The target is a bacterial SWIB domain-containing protein.

Target sequence: MIKGLTMAEEKGLKKPVKLKADLAAMLNATELPRTEITKKLWDYIKANKLQTKTENGAPENAGKFIVADATLLPIFKNTKSTSKSGKLTDLTNMKEGETINMMQMAAVVGANIEK

Starting nanobody, with each chain numbered sequentially: QVQLQESGGGLVQAGGSLRLSCAASERGPSIFYAGWYRQAPGKEREFVATIDYYDDTDYADSVKGRFTISRDNAKNTVYLQMNSLKPEDTAVYYCAALAIYGDQDEAYWGQGTQVTVSS

A model of the two together, with the target as the first chain:
């Protein structure tokens, strides 16, 4: 049981969701639970050393960032969404080697699953 | 809705220690990825430490060897142990977490806790 969730919410998080084409190709799967999607993306990022402390090669907004390699780029570029606070995340014009903020990974996952 | 509450800040002499805690609400989701950030007056918010899904950690160069991030998944709480504190560590410290919820693209942030290190 995932702590802090009702049994219905926990069951929903473990239910497989359908992956959009780019993410499905990357993970070699057509459906996965959201927890497994996030884990596999994290495994890829760590194995390929794609974490950095600089945004797009500059030390602006110091933080933790993920570099878009050739594999992640199409997945990141599927992302265009607006947060509850009204902040737009639009990665559709992203180039290889550019970065996203680590905290944007939920939007990336959400943009690459079928709802 | 996830809400994060920091605690453990305060005034401490240089060389001293503090432990910050960041707890999600009783019904909040499991923390997947978490971090501590800090903001000193007149400066931009800066990265301090992160802990990921596998409990792998990373630190800003300025705090390596002095600060330790950890978490207790049973309590849904993230900690920052701060040792050998220096006046330049004075800042408001914020925790942030990525939780496994829907398709939200924002971190959840705490309100911040003041740490003041006197010489």
């Amino acid at each position: 049981m995932i702590k802090g969730l009702t049994m219905a919410e926990e069951k929903g998080l473990k239910k497989p969701v359908k992956l959009k084409a780019d993410l499905a190709a990357m993970l070699n799967a057509t459906e996965l639970p959201r927890t497994e999607i996030t884990k596999k993306l994290w495994d890829y990022i760590k194995a390929n050393k794609l974490q950095t402390k600089t945004e797009n090669g500059a030390p602006e907004n110091a933080g933790k960032f993920i570099v878009a390699d050739a594999t992640l780029l199409p997945i990141f570029k599927n992302t265009k969404s607006t947060s509850k606070s009204g902040k737009l995340t639009d990665l559709t014009n992203m180039k290889e080697g550019e970065t996203i903020n680590m905290m944007q990974m939920a939007a990336v996952v959400g943009a690459n699953i079928e709802k | 809705q996830v809400q994060l509450q920091e605690s453990g800040g305060g005034l401490v002499q240089a060389g001293g220690s503090l432990r910050l805690s960041c707890a999600a609400s009783e019904r909040g989701p499991s923390i997947f990825y978490a971090g501590w950030y800090r903001q000193a007056p007149g400066k931009e918010r800066e990265f301090v430490a992160t802990i990921d899904y596998y409990d792998d950690t990373d630190y800003a160069d300025s705090v390596k060897g002095r600060f330790t991030i950890s978490r207790d998944n049973a309590k849904n709480t993230v900690y920052l142990q701060m040792n050998s504190l220096k006046p330049e560590d004075t800042a408001v410290y914020y925790c942030a977490a990525l939780a496994i919820y829907g398709d939200q693209d924002e971190a959840y942030w705490g309100q911040g806790t003041q740490v003041t290190v006197s010489s």

Every structure and outcome here comes from computational prediction, not measurement.

The first variant pairs Pro29Asn in CDR1 with Asp52Glu in CDR2. Pro29 grazes target Lys3 and Leu5, while Asp52 hydrogen-bonds to target Trp42 and forms a salt bridge with Lys46. The pair is expected to leave affinity intact, so the start remains the working design. The longer Glu52 also reaches target Lys64 and Gln51 but gives up the Trp42 hydrogen bond, perhaps an even trade. Asn29 finds no lasting partner.

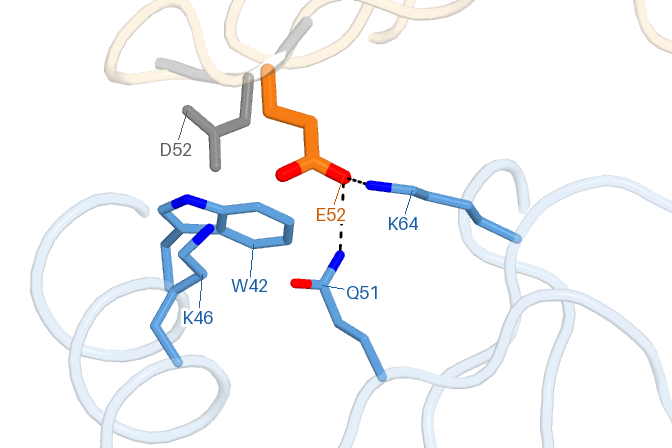
Asp52Glu, with the old side chain gray, the new one orange, and target Trp42, Lys46, Gln51 and Lys64 blue. Dashes in these pictures mark polar contacts in a single prediction; only those that persist from model to model count as bonds in the text.

Next come Leu98Trp and Asp105Asn in CDR3. Leu98 rests against target Ala106, and Asp105 brushes target Thr82, Ser83 and Ala107. Introducing both is predicted to lower binding, and they are dropped. No reliable bound arrangement emerges. Tryptophan may be too bulky here, but neither substitution is tested alone.

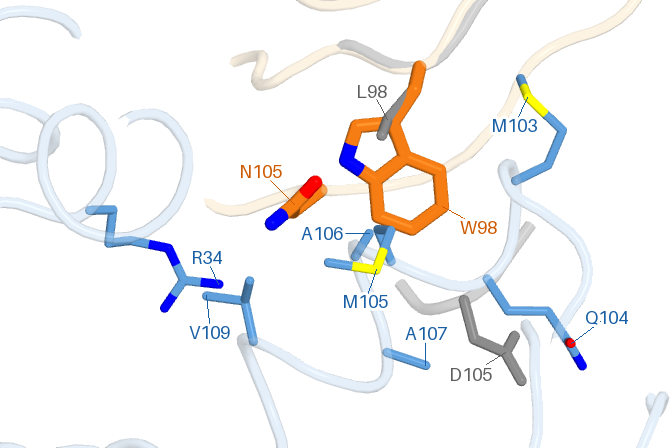
Leu98Trp and Asp105Asn laid onto the earlier pose, near target Met103, Ala106 and Val109.

Arg27Asn changes a CDR1 residue that skims target Gly4, Leu5 and Thr6, and Ala107Leu changes a CDR3 residue lying against target Met103. This variant is modelled as probably looser than the working design and is set aside. Its placement is too uncertain for contacts to explain why.

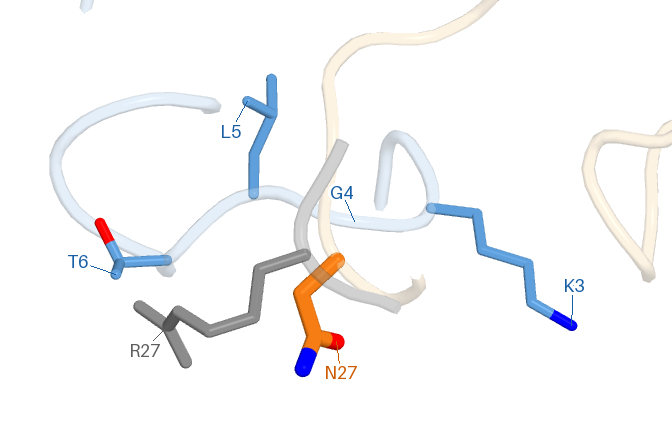
Arg27Asn laid onto the earlier pose, beside target Lys3 through Thr6.

Tyr33Thr replaces a CDR1 ring that touches target Trp42, Met102 and Met103. If the binder takes it on, predicted engagement is impaired, so Tyr33 stays. The complex is no longer placed with confidence. Threonine is plausibly too short to cover that hydrophobic patch.

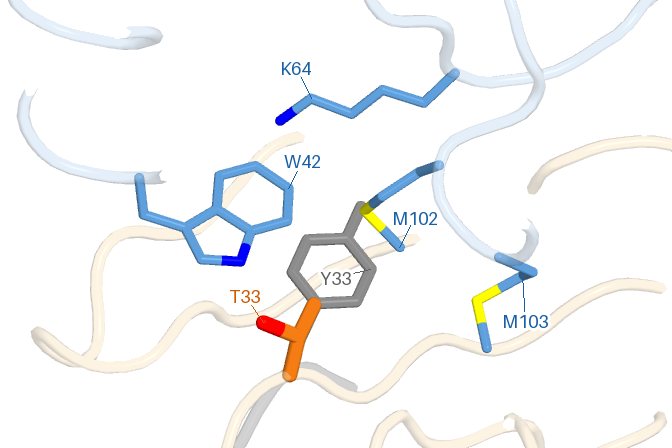
Tyr33Thr beside target Trp42, Lys64, Met102 and Met103.

Asp105Leu and Glu106Pro alter neighbours in CDR3. Asp105 makes only glancing contact, while Glu106 hydrogen-bonds to target Ser83 and Ser85. Carrying both, the binder forms a weaker predicted interaction, and neither is kept. There is no dependable pose to inspect, though proline could be restricting the loop's backbone.

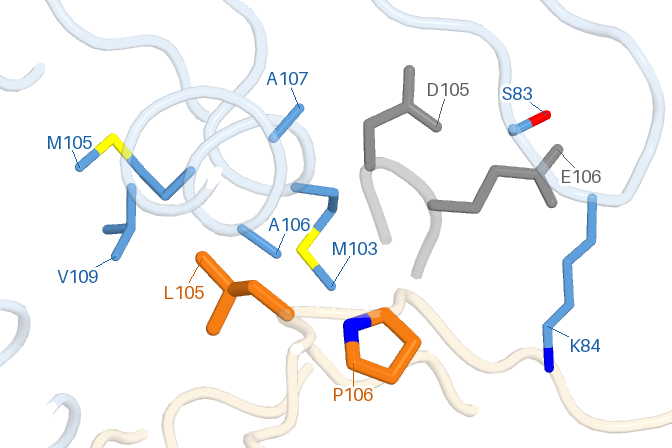
Asp105Leu and Glu106Pro laid onto the earlier pose, near target Ser83, Ala106 and Val109.

Gly28Phe and Pro29Tyr put rings at two CDR1 positions that lightly touch the target around Lys3 and Leu5. They are expected to leave affinity about the same and are not carried forward. Tyr29 leans on target Leu5 and Leu13, Phe28 has no consistent partner, and binder Tyr53 loses target Lys39. The gain and loss may cancel.

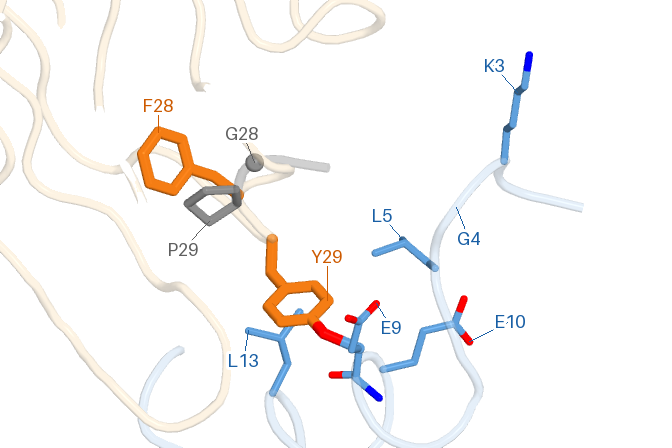
Gly28Phe and Pro29Tyr near target Lys3, Leu5 and Leu13.

Asp105Phe changes only the CDR3 aspartate that brushes target Thr82, Ser83 and Ala107. Introducing it is predicted to raise binding greatly, and this becomes the working design. Phe105 settles against target Thr38, Ala106 and Val109, a largely nonpolar surface that probably suits a ring much better than a charge. Binder Phe47, Ala96 and Asp103 also gain contacts, while Glu106 lets go of the target serines.

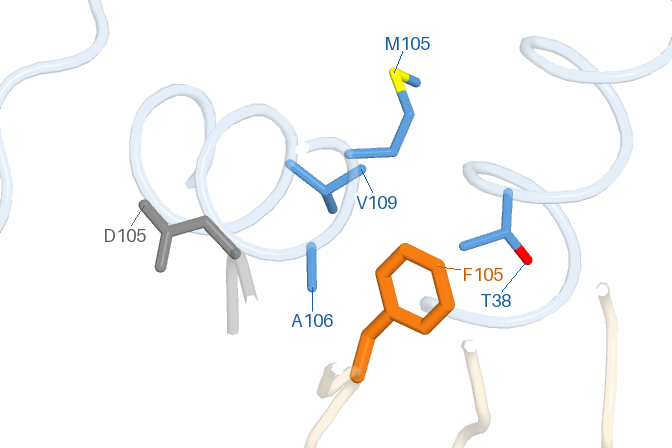
Asp105Phe, with the old binder laid onto the new pose, near target Thr38, Met105, Ala106 and Val109.

Phe105Val puts a small branched side chain in place of the ring spanning target Thr38, Ala106 and Val109. The prediction is much looser binding, so Phe105 stays. Valine keeps Ala106 and Val109 but misses Thr38, suggesting that the position needs reach as well as hydrophobicity.

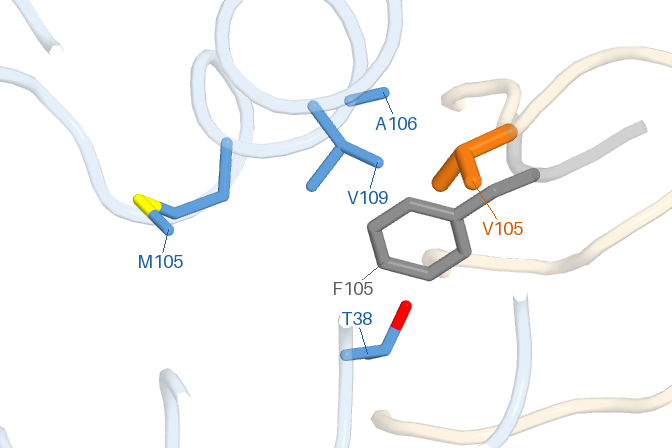
Phe105Val beside target Thr38, Ala106 and Val109.

Ala97Val enlarges a CDR3 residue at the edge of target Met103. With this substitution, modelled engagement is preserved, and the working design is unchanged. Valine still only grazes Met103, which may be why it matters little, despite a few added contacts elsewhere.

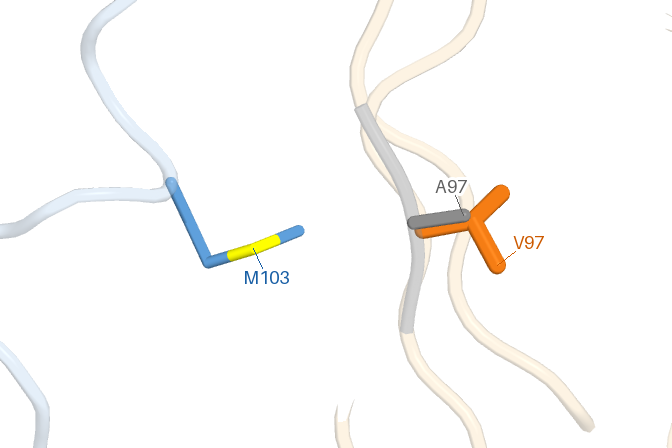
Ala97Val near target Met103.

Glu106Pro now comes alone, at a position that only just reaches target Ala106. Carrying it, the binder forms a far weaker predicted interaction, and it is dropped. No trustworthy pose results. Since glutamate touches so little, the likely cause is proline's constraint on the CDR3 backbone.

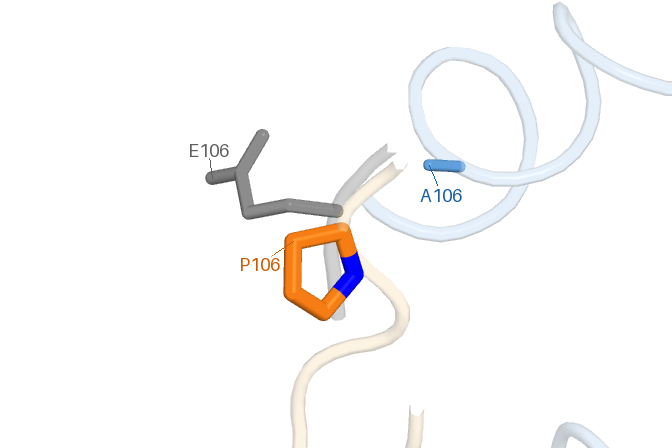
Glu106Pro laid onto the earlier pose, near target Ala106.

Ile100Phe and Glu106Gly come together in CDR3. Ile100 sits against target Leu13, Arg34 and Thr35, and Glu106 skims target Ala106. The pair is expected to raise affinity, and both join the working design. Phe100 keeps isoleucine's partners and adds target Thr38, while Gly106 stays peripheral. The ring may cover more surface and glycine may ease the loop, but their contributions cannot be separated.

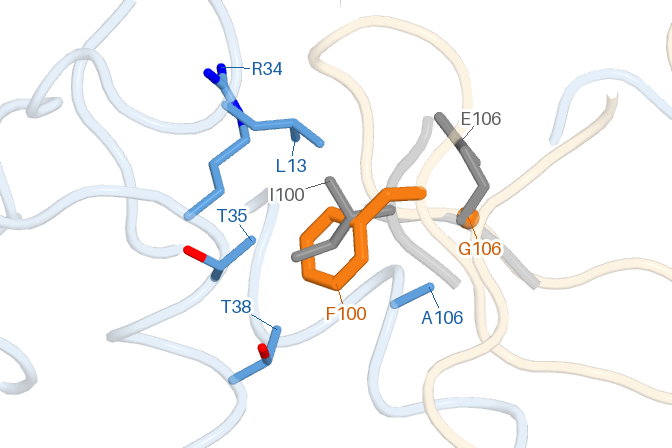
Ile100Phe and Glu106Gly with target Leu13, Arg34, Thr35, Thr38 and Ala106.

Asp56Ser removes a CDR2 charge that pairs with target Lys46. Introducing it is predicted to leave binding intact, and the working design keeps Asp56. Serine hardly reaches the lysine. The salt bridge may be dispensable because binder Asp52 also pairs with Lys46.

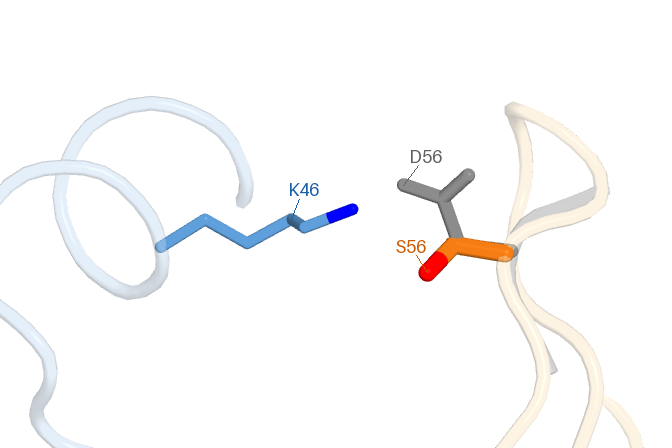
Asp56Ser beside target Lys46.

Phe105Gln sets a flexible polar side chain where the ring meets target Thr38, Ala106 and Val109. It is modelled as far looser than the working design and is discarded. Gln105 touches target Ala106 and Val109 and hydrogen-bonds to the Ala106 backbone, but like valine it misses Thr38. Binder Trp109 also loses target Met103. A hydrogen bond apparently cannot replace the ring's broad packing.

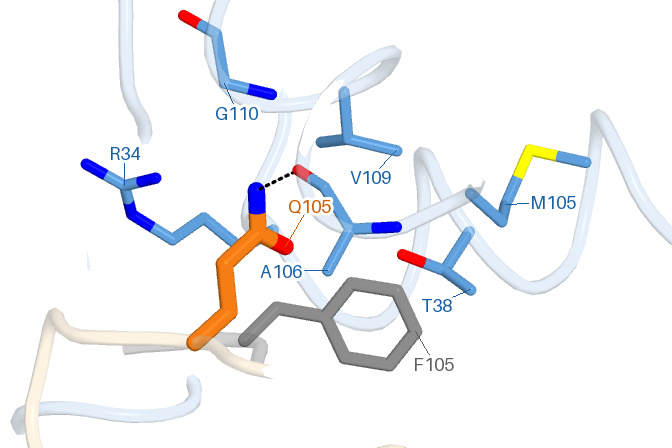
Phe105Gln near target Thr38, Ala106 and Val109.

Tyr54Asp in CDR2 is paired with Gly102Arg in CDR3. Tyr54 hydrogen-bonds to target Lys39 and Asp43 and lies against Trp42, while Gly102 brushes target Glu9 and Leu13. If the binder takes on both, predicted engagement is enhanced, and both are kept. Asp54 forms a salt bridge with target Lys46, despite sitting near the like charge of Asp43, and Arg102 has no stable partner. Binder Tyr53 gains target Trp42 and the Asp43 backbone, Tyr33 gains target Gln51, and Asp52 leaves Trp42. This rearrangement may account for the benefit, though neither substitution can claim it alone.

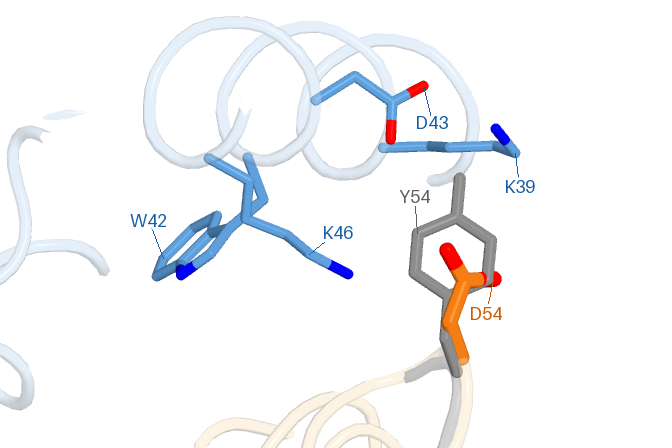
Tyr54Asp with target Lys39, Trp42, Asp43 and Lys46.

Asp103Gly and Gly106Tyr both fall in CDR3. Asp103 touches target Gly12, hydrogen-bonds to the Leu13 backbone, and uses its own backbone to bond with Arg34. Gly106 grazes target Ala106. Carrying both substitutions, the binder about matches the working design in predicted strength, and neither is adopted. Gly103 retains only the Arg34 bond, and Tyr106 adds little. A new hydrogen bond from binder Gln104 to target Arg34 may offset the losses.

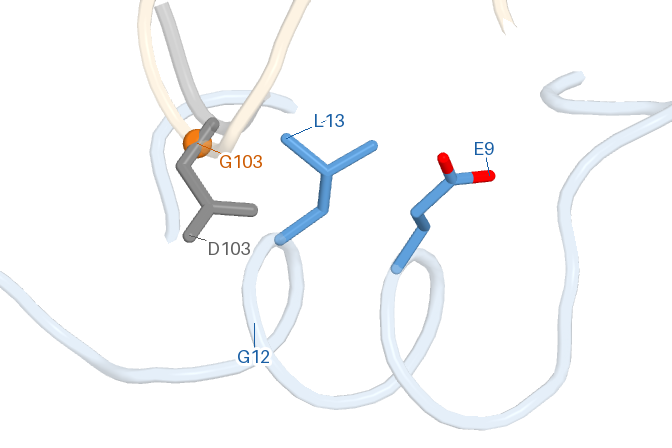
Asp103Gly near target Glu9, Gly12 and Leu13.

Gly106Tyr by itself replaces the same glycine beside target Ala106, with binder Asp103 in place. It is expected to lower affinity sharply, so Gly106 stays. The binder shifts to a different pose, in which Tyr106 has no lasting contact. Since tyrosine is tolerated alongside Gly103, the loop may need that extra flexibility to accommodate it.

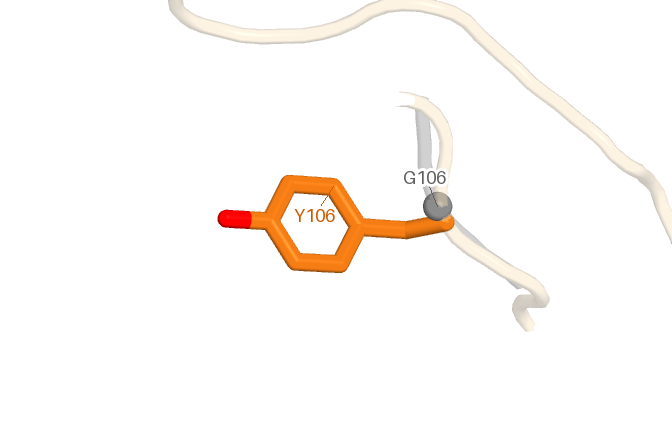
Gly106Tyr, with the old binder laid onto the new pose and no target residue close enough to draw.

Phe32Gln in CDR1 comes with Ala96Trp in CDR3. Phe32 lies across target Thr38, Lys39 and Trp42, and Ala96 meets target Met103. Introducing the pair is predicted to lower binding greatly, and it is dropped. Trp96 reaches target Met102 as well as Met103, but Gln32 holds no contact, and binder Tyr53 and Leu98 lose some of theirs. Either the missing ring or the added bulk could be responsible.

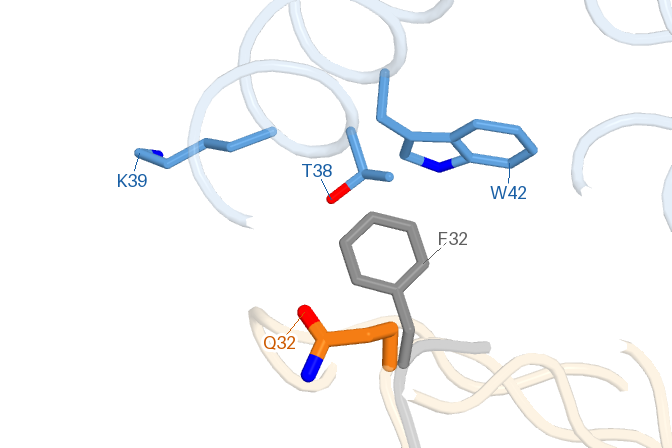
Phe32Gln beside target Thr38, Lys39 and Trp42.

The best design overall carries Tyr54Asp, Ile100Phe, Gly102Arg, Asp105Phe and Glu106Gly. It is predicted to bind far better than the start, with a confidently modelled interface.

Final sequence: QVQLQESGGGLVQAGGSLRLSCAASERGPSIFYAGWYRQAPGKEREFVATIDYDDDTDYADSVKGRFTISRDNAKNTVYLQMNSLKPEDTAVYYCAALAFYRDQFGAYWGQGTQVTVSS

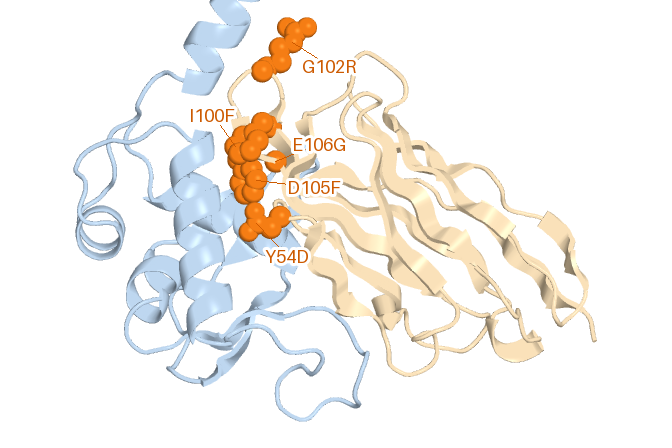
The whole final complex, with the target pale blue, the binder pale orange, and side chains that differ from the start as orange spheres.

Against this target, the predictions favor broad aromatic coverage of the helical surface. The clearest case is binder Phe105, which in the final design spans target Thr38, Trp42, Ala106 and Val109. Aspartate, valine and glutamine all fare far worse there. Binder Tyr33 is likewise preferred to threonine against target Trp42 and Met102. Phe32, Leu98 and Phe100 extend the binder's hydrophobic face, although their support comes only from paired substitutions.

Beside that core, the favored design offers acidic side chains to the target's lysines: Asp52, Asp54 and Asp56 to Lys46, and Asp58 to Lys53 and Lys64. This region has some slack, tolerating glutamate at 52 and serine at 56.

The predictions disfavor shrinking the central rings or trading them for polar groups. At binder position 106 they accept glycine but argue against proline, and against tyrosine unless position 103 is glycine. Tryptophan at 96 or 98 and leucine at 107 deserve caution, since each appears only in a pair predicted to weaken binding.